The target is a SiaC family regulatory phosphoprotein domain-containing protein from Cytophagales, possibly just one domain of it.

Target sequence: MMEELFVEETDTTPQVHFNPEEGSIEIKGISIPEDAEAFYNPILADLQAYIEDEPKAQTNVLFKLVYINTGTSAMVAKLIKIVEALEEKENCEINITWYYEEEDEDMKDLGDYFSSFTELVFDFIPMEEIE

Starting binder sequence: SRSEEGRLFRALLERHGEEDAFAVMFLMFLFAQRVARSSDGGEREEASREFDRLIDEYARADDPAERERILRQMEAVIARL

Backbone model:
Amino acid sequence: MMEELFVEETDTTPQVHFNPEEGSIEIKGISIPEDAEAFYNPILADLQAYIEDEPKAQTNVLFKLVYINTGTSAMVAKLIKIVEALEEKENCEINITWYYEEEDEDMKDLGDYFSSFTELVFDFIPMEEIE
Amino acid sequence: SRSEEGRLFRALLERHGEEDAFAVMFLMFLFAQRVARSSDGGEREEASREFDRLIDEYARADDPAERERILRQMEAVIARL
């Protein structure tokens, strides 16, 4: 019943691809919306509904962020908190992957920062370029 | 210190909610990054005093418009480093 969600990127908002049939959500690009709640809340609501219904055995969260503003940082933290609920479900695994450009020490550190608010383990994957 | 940051986070969370608490924590993270890279000890010390004052003002401000102005001031302190 849950439908795939695809949000195209803009100059200030990332591409978001939520595929509930595959149990994956990818957030890619620059995220500097003026109203982060307005952009993210519909996505978080769909993610919450996925978790409360019949989530897949494996759920993958992929962060391919290039820039974020303060509002986005709160939304990323909220997303991570929402997916923590998967650890309480039987036969559900949650994988968080934080991608960063190899020379972008700031983005690597940001991933470490977000990982400090949760017991979920992040996989850190360097990339030459996030497109 | 971590215990001081933990107390600040909980105080902000209780008084202003999650979004405000994480906003301040994020700016503290950015500030710490800039401090680690700065080589000017006098500028670091002055910026740290101003940043700490702004955190205190933020925590006490009940008007959301005032909190928004304080966040912008905190961002400006970070940018100077």

All structures and binding outcomes here are computed predictions, not measurements.

## Round 1: D63T

Q: The binder's Asp63 lies in a loop and has no lasting contact with the target. What does the replacement D63T do?

A: Predicted binding is essentially unchanged, and the starting design remains the parent sequence. Thr63 is equally detached from the target, which probably explains the result, although the binder's Gln33 gains a packing contact with target Asp106.

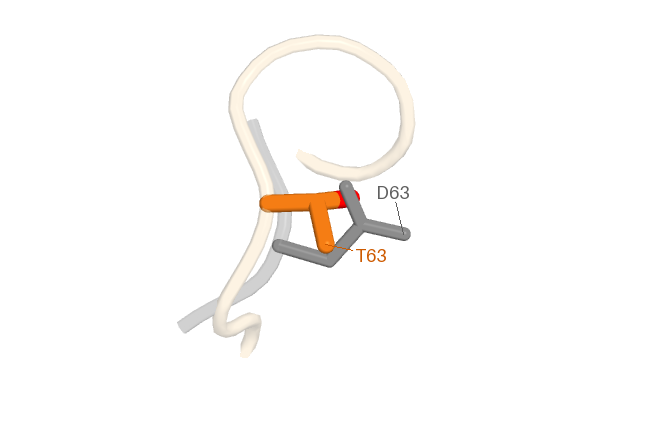
D63T, with no target residue near enough to draw; close-ups show old side chains in gray, new ones in orange and target residues in blue. The close-ups each come from a single predicted structure, whose polar contacts are dashed; the text counts only contacts that most of the models share.

## Round 2: R37K

Q: Arg37, on the binder's second helix, forms a salt bridge with target Asp106. How does R37K fare?

A: The design is more likely to bind, by the model, and becomes the parent sequence. Lys37 keeps the salt bridge, and binder Gln33 now rests against Asp106. Lysine's more compact charged tip may fit better here, but the contacts do not settle why: the same Gln33 contact brought no benefit in round 1.

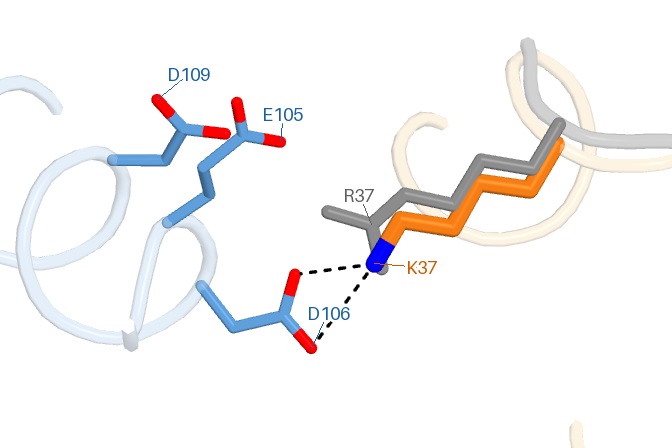
R37K beside target Glu105, Asp106 and Asp109.

## Round 3: F22M

Q: Phe22, also on the binder's second helix, lies against target Ala74, Ala77 and Phe117. What follows from F22M?

A: Predicted binding is reduced, so Phe22 stays. Met22 reaches Ala77 and Phe117 but loses Ala74. A flexible, narrow side chain probably covers this shallow hydrophobic surface less well than a flat ring.

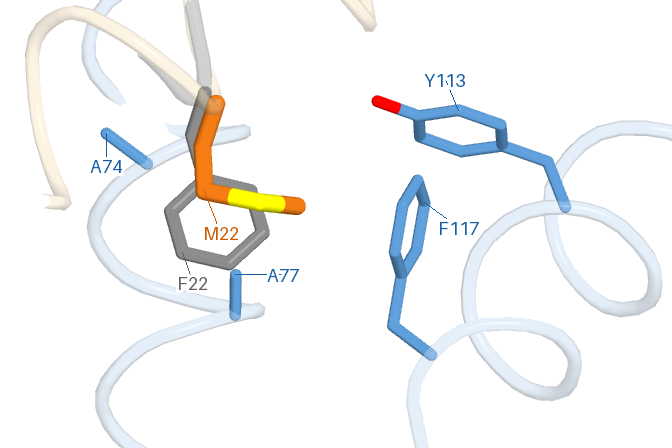
F22M with target Ala74, Ala77, Tyr113 and Phe117.

## Round 4: F26D

Q: The binder's Phe26, a helical turn further on, sits among target Ile68, Asn69, Thr70, Ser73, Leu110 and Tyr113, and has a backbone hydrogen bond with Tyr113. What happens with F26D?

A: By the model, this variant is far less likely to bind, and it is dropped. No reliable bound arrangement emerges, so its contacts cannot be read. Aspartate presumably cannot fill the ring's space, and it brings a charge into a partly hydrophobic pocket.

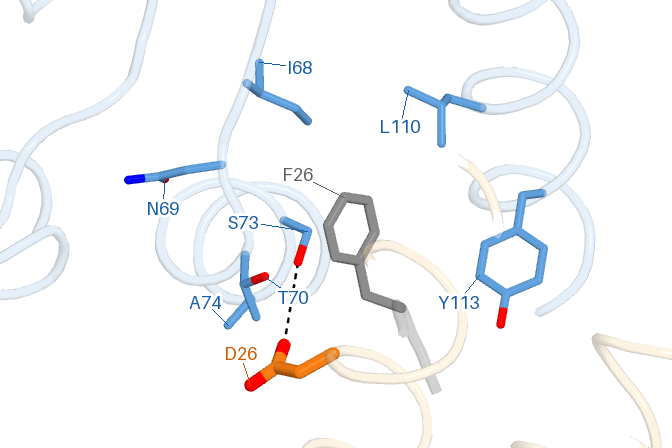
F26D amid target Ile68, Asn69, Thr70, Ser73, Ala74, Leu110 and Tyr113.

## Round 5: E19T

Q: Glu19, early in the binder's second helix, touches target Met75 and Glu37, whose negative charge lies close to its own. What is the effect of E19T?

A: Predicted binding is greatly improved, and Thr19 joins Lys37 in the parent sequence. Thr19 hydrogen-bonds to target Glu37. Elsewhere, binder Phe22 gains target Lys78 and Lys81, and binder Leu71 meets target Thr70, while Gln33 loses its packing against Asp106. Relief of the repulsion between the glutamates is the likely cause, perhaps letting the helix settle more closely.

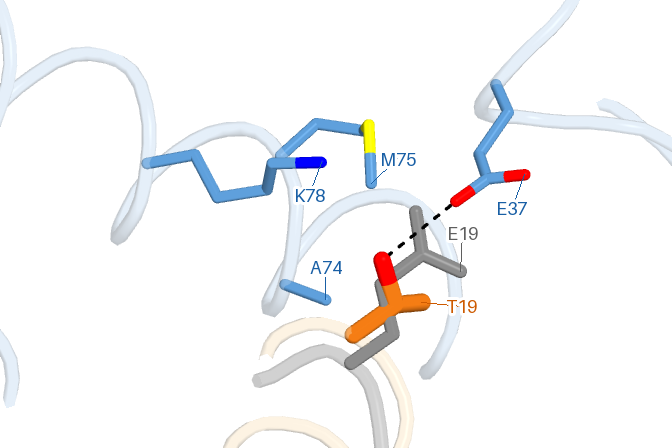
E19T near target Glu37, Ala74, Met75 and Lys78.

## Round 6: F22Y

Q: The binder's Phe22 now contacts target Ala74, Ala77, Lys78, Lys81 and Phe117. How does F22Y, which adds a hydroxyl, compare?

A: There is little change in predicted binding, and the parent sequence keeps Phe22. Tyr22 gives up Lys81 but holds the other contacts, including the one with Ala74 that methionine lost. The aromatic ring seems to be what counts.

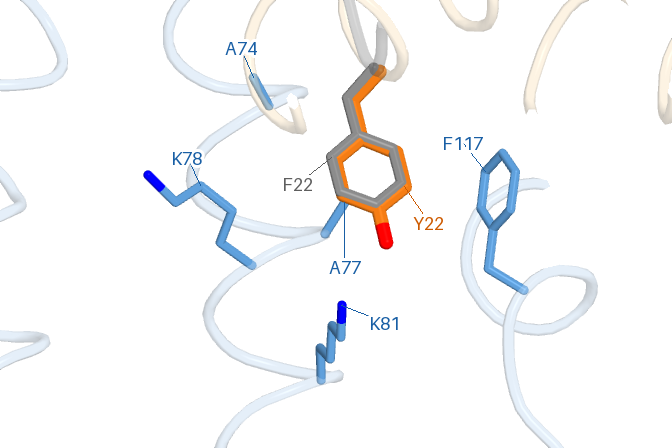
F22Y with target Ala74, Ala77, Lys78, Lys81 and Phe117.

## Round 7: F26I

Q: The binder's Phe26 is surrounded by target Ile68, Thr70, Ser73, Leu110 and Tyr113. What comes of F26I, which keeps the position hydrophobic?

A: Predicted binding is sharply reduced, and Phe26 stays. The model cannot place this binder with any certainty. Hydrophobicity alone appears insufficient, since short, branched isoleucine lacks the reach and flat face of the ring.

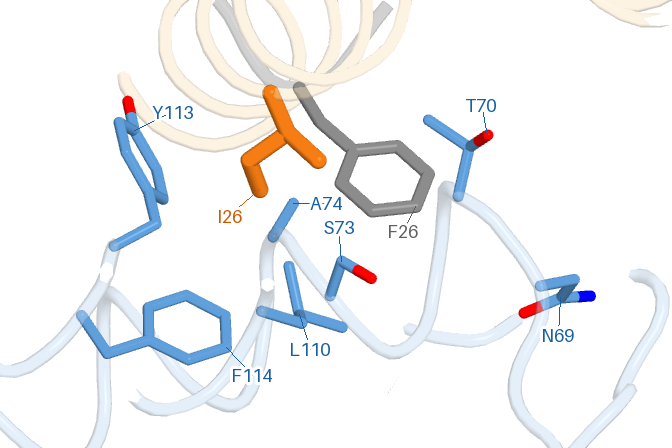
F26I amid target Asn69, Thr70, Ser73, Ala74, Leu110, Tyr113 and Phe114.

## Round 8: A23E

Q: Ala23, on the binder's second helix, only grazes target Thr70 and Ala74. What does A23E bring?

A: The model finds the design more likely to bind, and Glu23 enters the parent sequence. It makes firm contact with Thr70. No salt bridge or hydrogen bond appears for it, so the gain may come from the longer side chain spanning a gap that alanine leaves open.

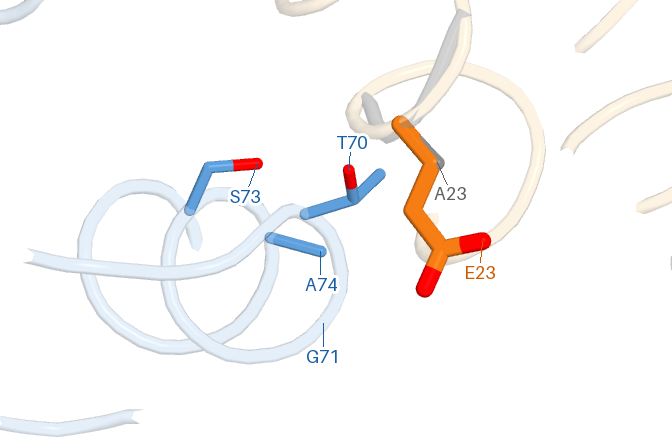
A23E beside target Thr70, Gly71, Ser73 and Ala74.

## Round 9: F29L

Q: Further along that helix, the binder's Phe29 rests on target Asp109, Leu110 and Tyr113. How does F29L turn out?

A: The variant is less likely to bind, by the model, and is set aside. Leu29 keeps Leu110 and Tyr113 but loses Asp109. Binder Met25 gains target Tyr113, Phe26 gains target Asn69, and Gln33 hydrogen-bonds to the backbone of target Asp106. However, binder Thr19 loses its bond to Glu37, Phe22 loses Lys78, and Phe26 loses its packing with Tyr113. These scattered changes suggest that the larger ring helps seat the whole helix.

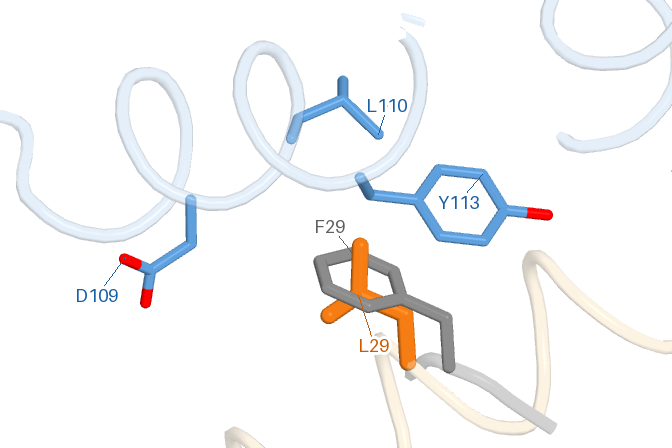
F29L against target Asp109, Leu110 and Tyr113.

## Round 10: T19I

Q: In the current parent sequence, Thr19 hydrogen-bonds to target Glu37 and Lys78. What does T19I, with no hydroxyl, do?

A: Predicted binding is about the same, and Thr19 is retained. Ile19 trades the hydrogen bonds for close contact with target Glu37, Met75 and Lys78, while binder Phe22 loses Lys78. That both residues serve suggests that round 5 gained mainly by removing a negative charge.

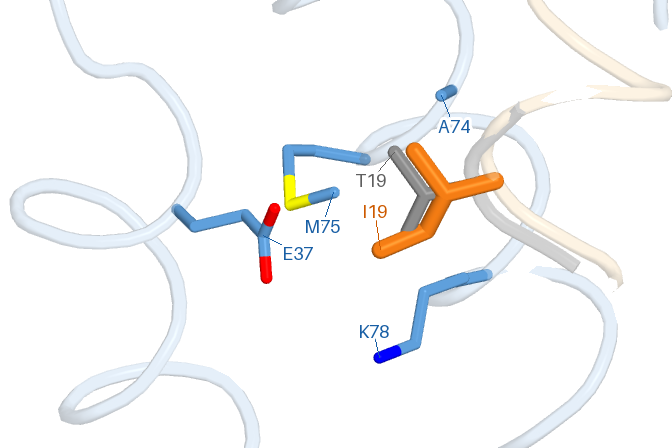
T19I near target Glu37, Ala74, Met75 and Lys78.

## Round 11: F26W

Q: The binder's Phe26 still contacts target Ile68, Thr70, Ser73, Leu110 and Tyr113. What is the result of F26W, a larger aromatic replacement?

A: A large reduction in predicted binding leaves the parent sequence as it was. Trp26 keeps all those contacts and the backbone hydrogen bond with Tyr113, although binder Leu27 parts from target Thr70. The contacts hardly explain so large a drop; the bulkier ring may crowd a pocket sized for phenylalanine.

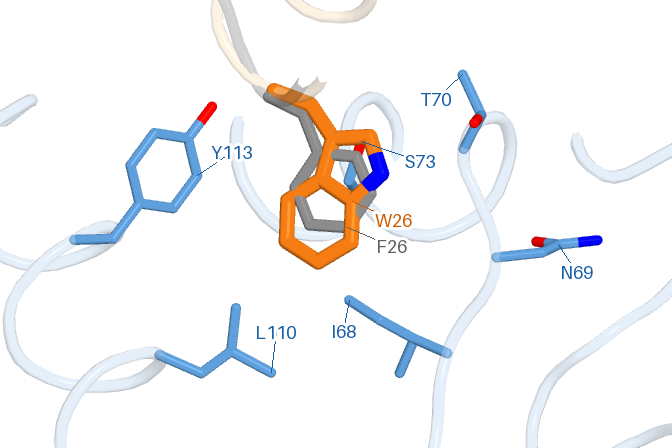
F26W amid target Ile68, Asn69, Thr70, Ser73, Leu110 and Tyr113.

## Round 12: F26Q

Q: What about F26Q, which puts a neutral polar side chain where the binder's Phe26 meets target Ile68, Thr70, Ser73, Leu110 and Tyr113?

A: This design is much less likely to bind, by the model, and is discarded. Its position on the target is too uncertain to interpret. Together, the replacements here suggest that the pocket needs both the shape and the nonpolar surface of phenylalanine.

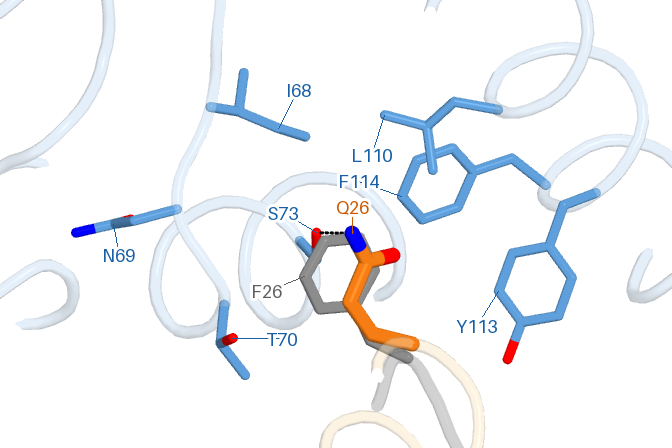
F26Q amid target Ile68, Asn69, Thr70, Ser73, Leu110, Tyr113 and Phe114.

## Round 13: E18R

Q: Glu18, near the start of the binder's second helix, leans on target Lys78. How does reversing its charge with E18R play out?

A: Predicted binding is reduced, and Glu18 is kept. Arg18 loses Lys78 and only brushes target Lys81. A positive side chain is probably unwelcome beside these lysines, whereas glutamate complements them even without a salt bridge.

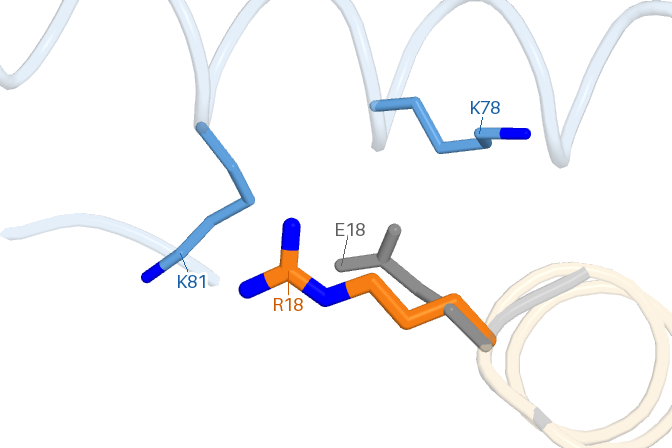
E18R beside target Lys78 and Lys81.

## Round 14: L71I

Q: Leu71, on the binder's fourth helix, touches target Thr70. What does its isomer do in L71I?

A: The model rates binding about as likely as before, so Leu71 remains. Ile71 makes only faint contact with Thr70, which suggests that this particular contact contributes little.

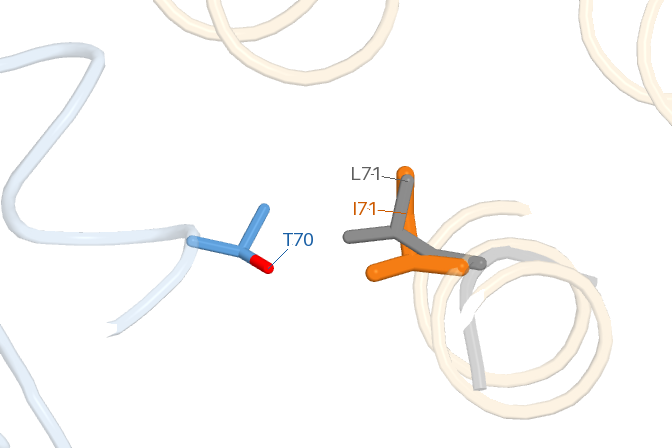
L71I next to target Thr70.

## Round 15: F22Y

Q: With Glu23 now beside it, the binder's Phe22 contacts target Ala74, Ala77, Lys78 and Phe117. How does F22Y fare in this setting?

A: Once again predicted binding is essentially unchanged, and Phe22 stays. Tyr22 loses Lys78 but holds Ala74, Ala77 and Phe117. As in round 6, this hydrophobic patch seems to matter more than the lysines at its edge.

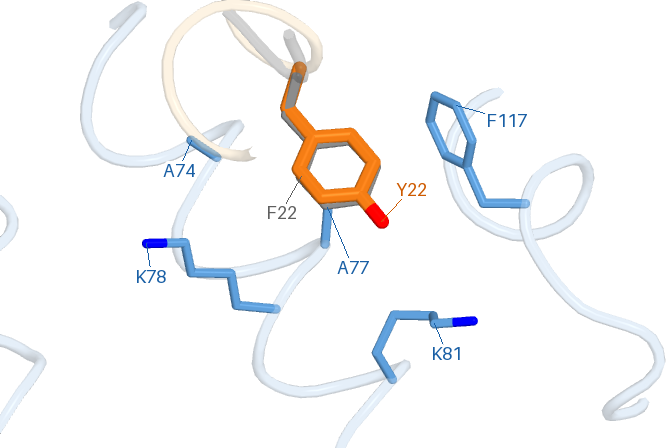
F22Y in the updated parent sequence, with target Ala74, Ala77, Lys78, Lys81 and Phe117.

## Round 16: L27F

Q: Leu27, on the binder's second helix, lies against target Thr70. What follows from L27F?

A: Predicted binding is greatly reduced, and the replacement is not kept. Phe27 still touches Thr70, but Glu75, on the binder's fourth helix, loses its hydrogen bond to that residue. The ring may crowd the area where both helices meet Thr70, though the contacts only partly account for the size of the loss.

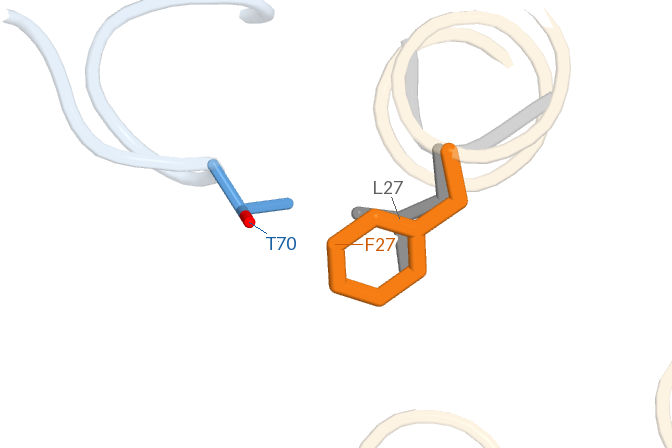
L27F next to target Thr70.

## What this target wants from a binder

The best design comes from round 8 and carries E19T, A23E and R37K. By the model, it is far more likely to bind than the starting design, and its interface is predicted with confidence.

Final binder sequence: SRSEEGRLFRALLERHGETDAFEVMFLMFLFAQRVAKSSDGGEREEASREFDRLIDEYARADDPAERERILRQMEAVIARL

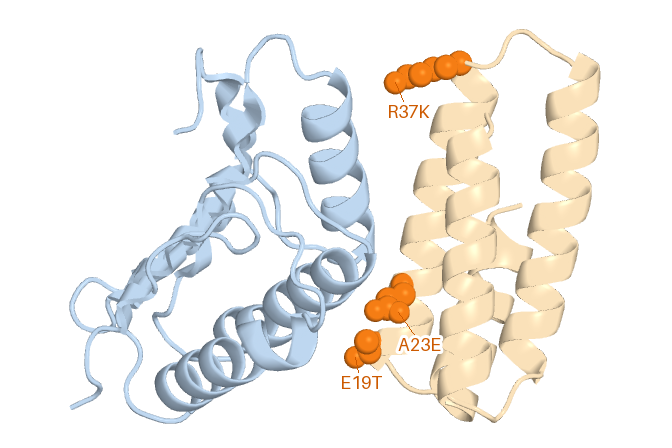
The final complex, with the target in pale blue, the binder in pale orange and the side chains that differ from the start as orange spheres.

The predictions favor a row of aromatic rings along the binder's second helix. Position 26 is strictest, accepting only phenylalanine among the residues tried in the pocket lined by target Ile68, Leu110 and Tyr113. Position 22 takes phenylalanine or tyrosine over target Ala74, Ala77 and Phe117, and position 29 prefers phenylalanine to leucine against target Leu110 and Tyr113.

Around this row, they favor uncharged threonine or isoleucine at 19 facing target Glu37, glutamate at 18 beside target Lys78, and lysine at 37 paired with target Asp106. Target Thr70 is met by the binder's Glu23, Leu27, Leu71 and Glu75, with glutamate preferred to alanine at 23 and isoleucine tolerated at 71.

They weigh against a negative charge at 19, a positive one at 18, non-aromatic replacements in the row of rings, and extra bulk at 26 or 27.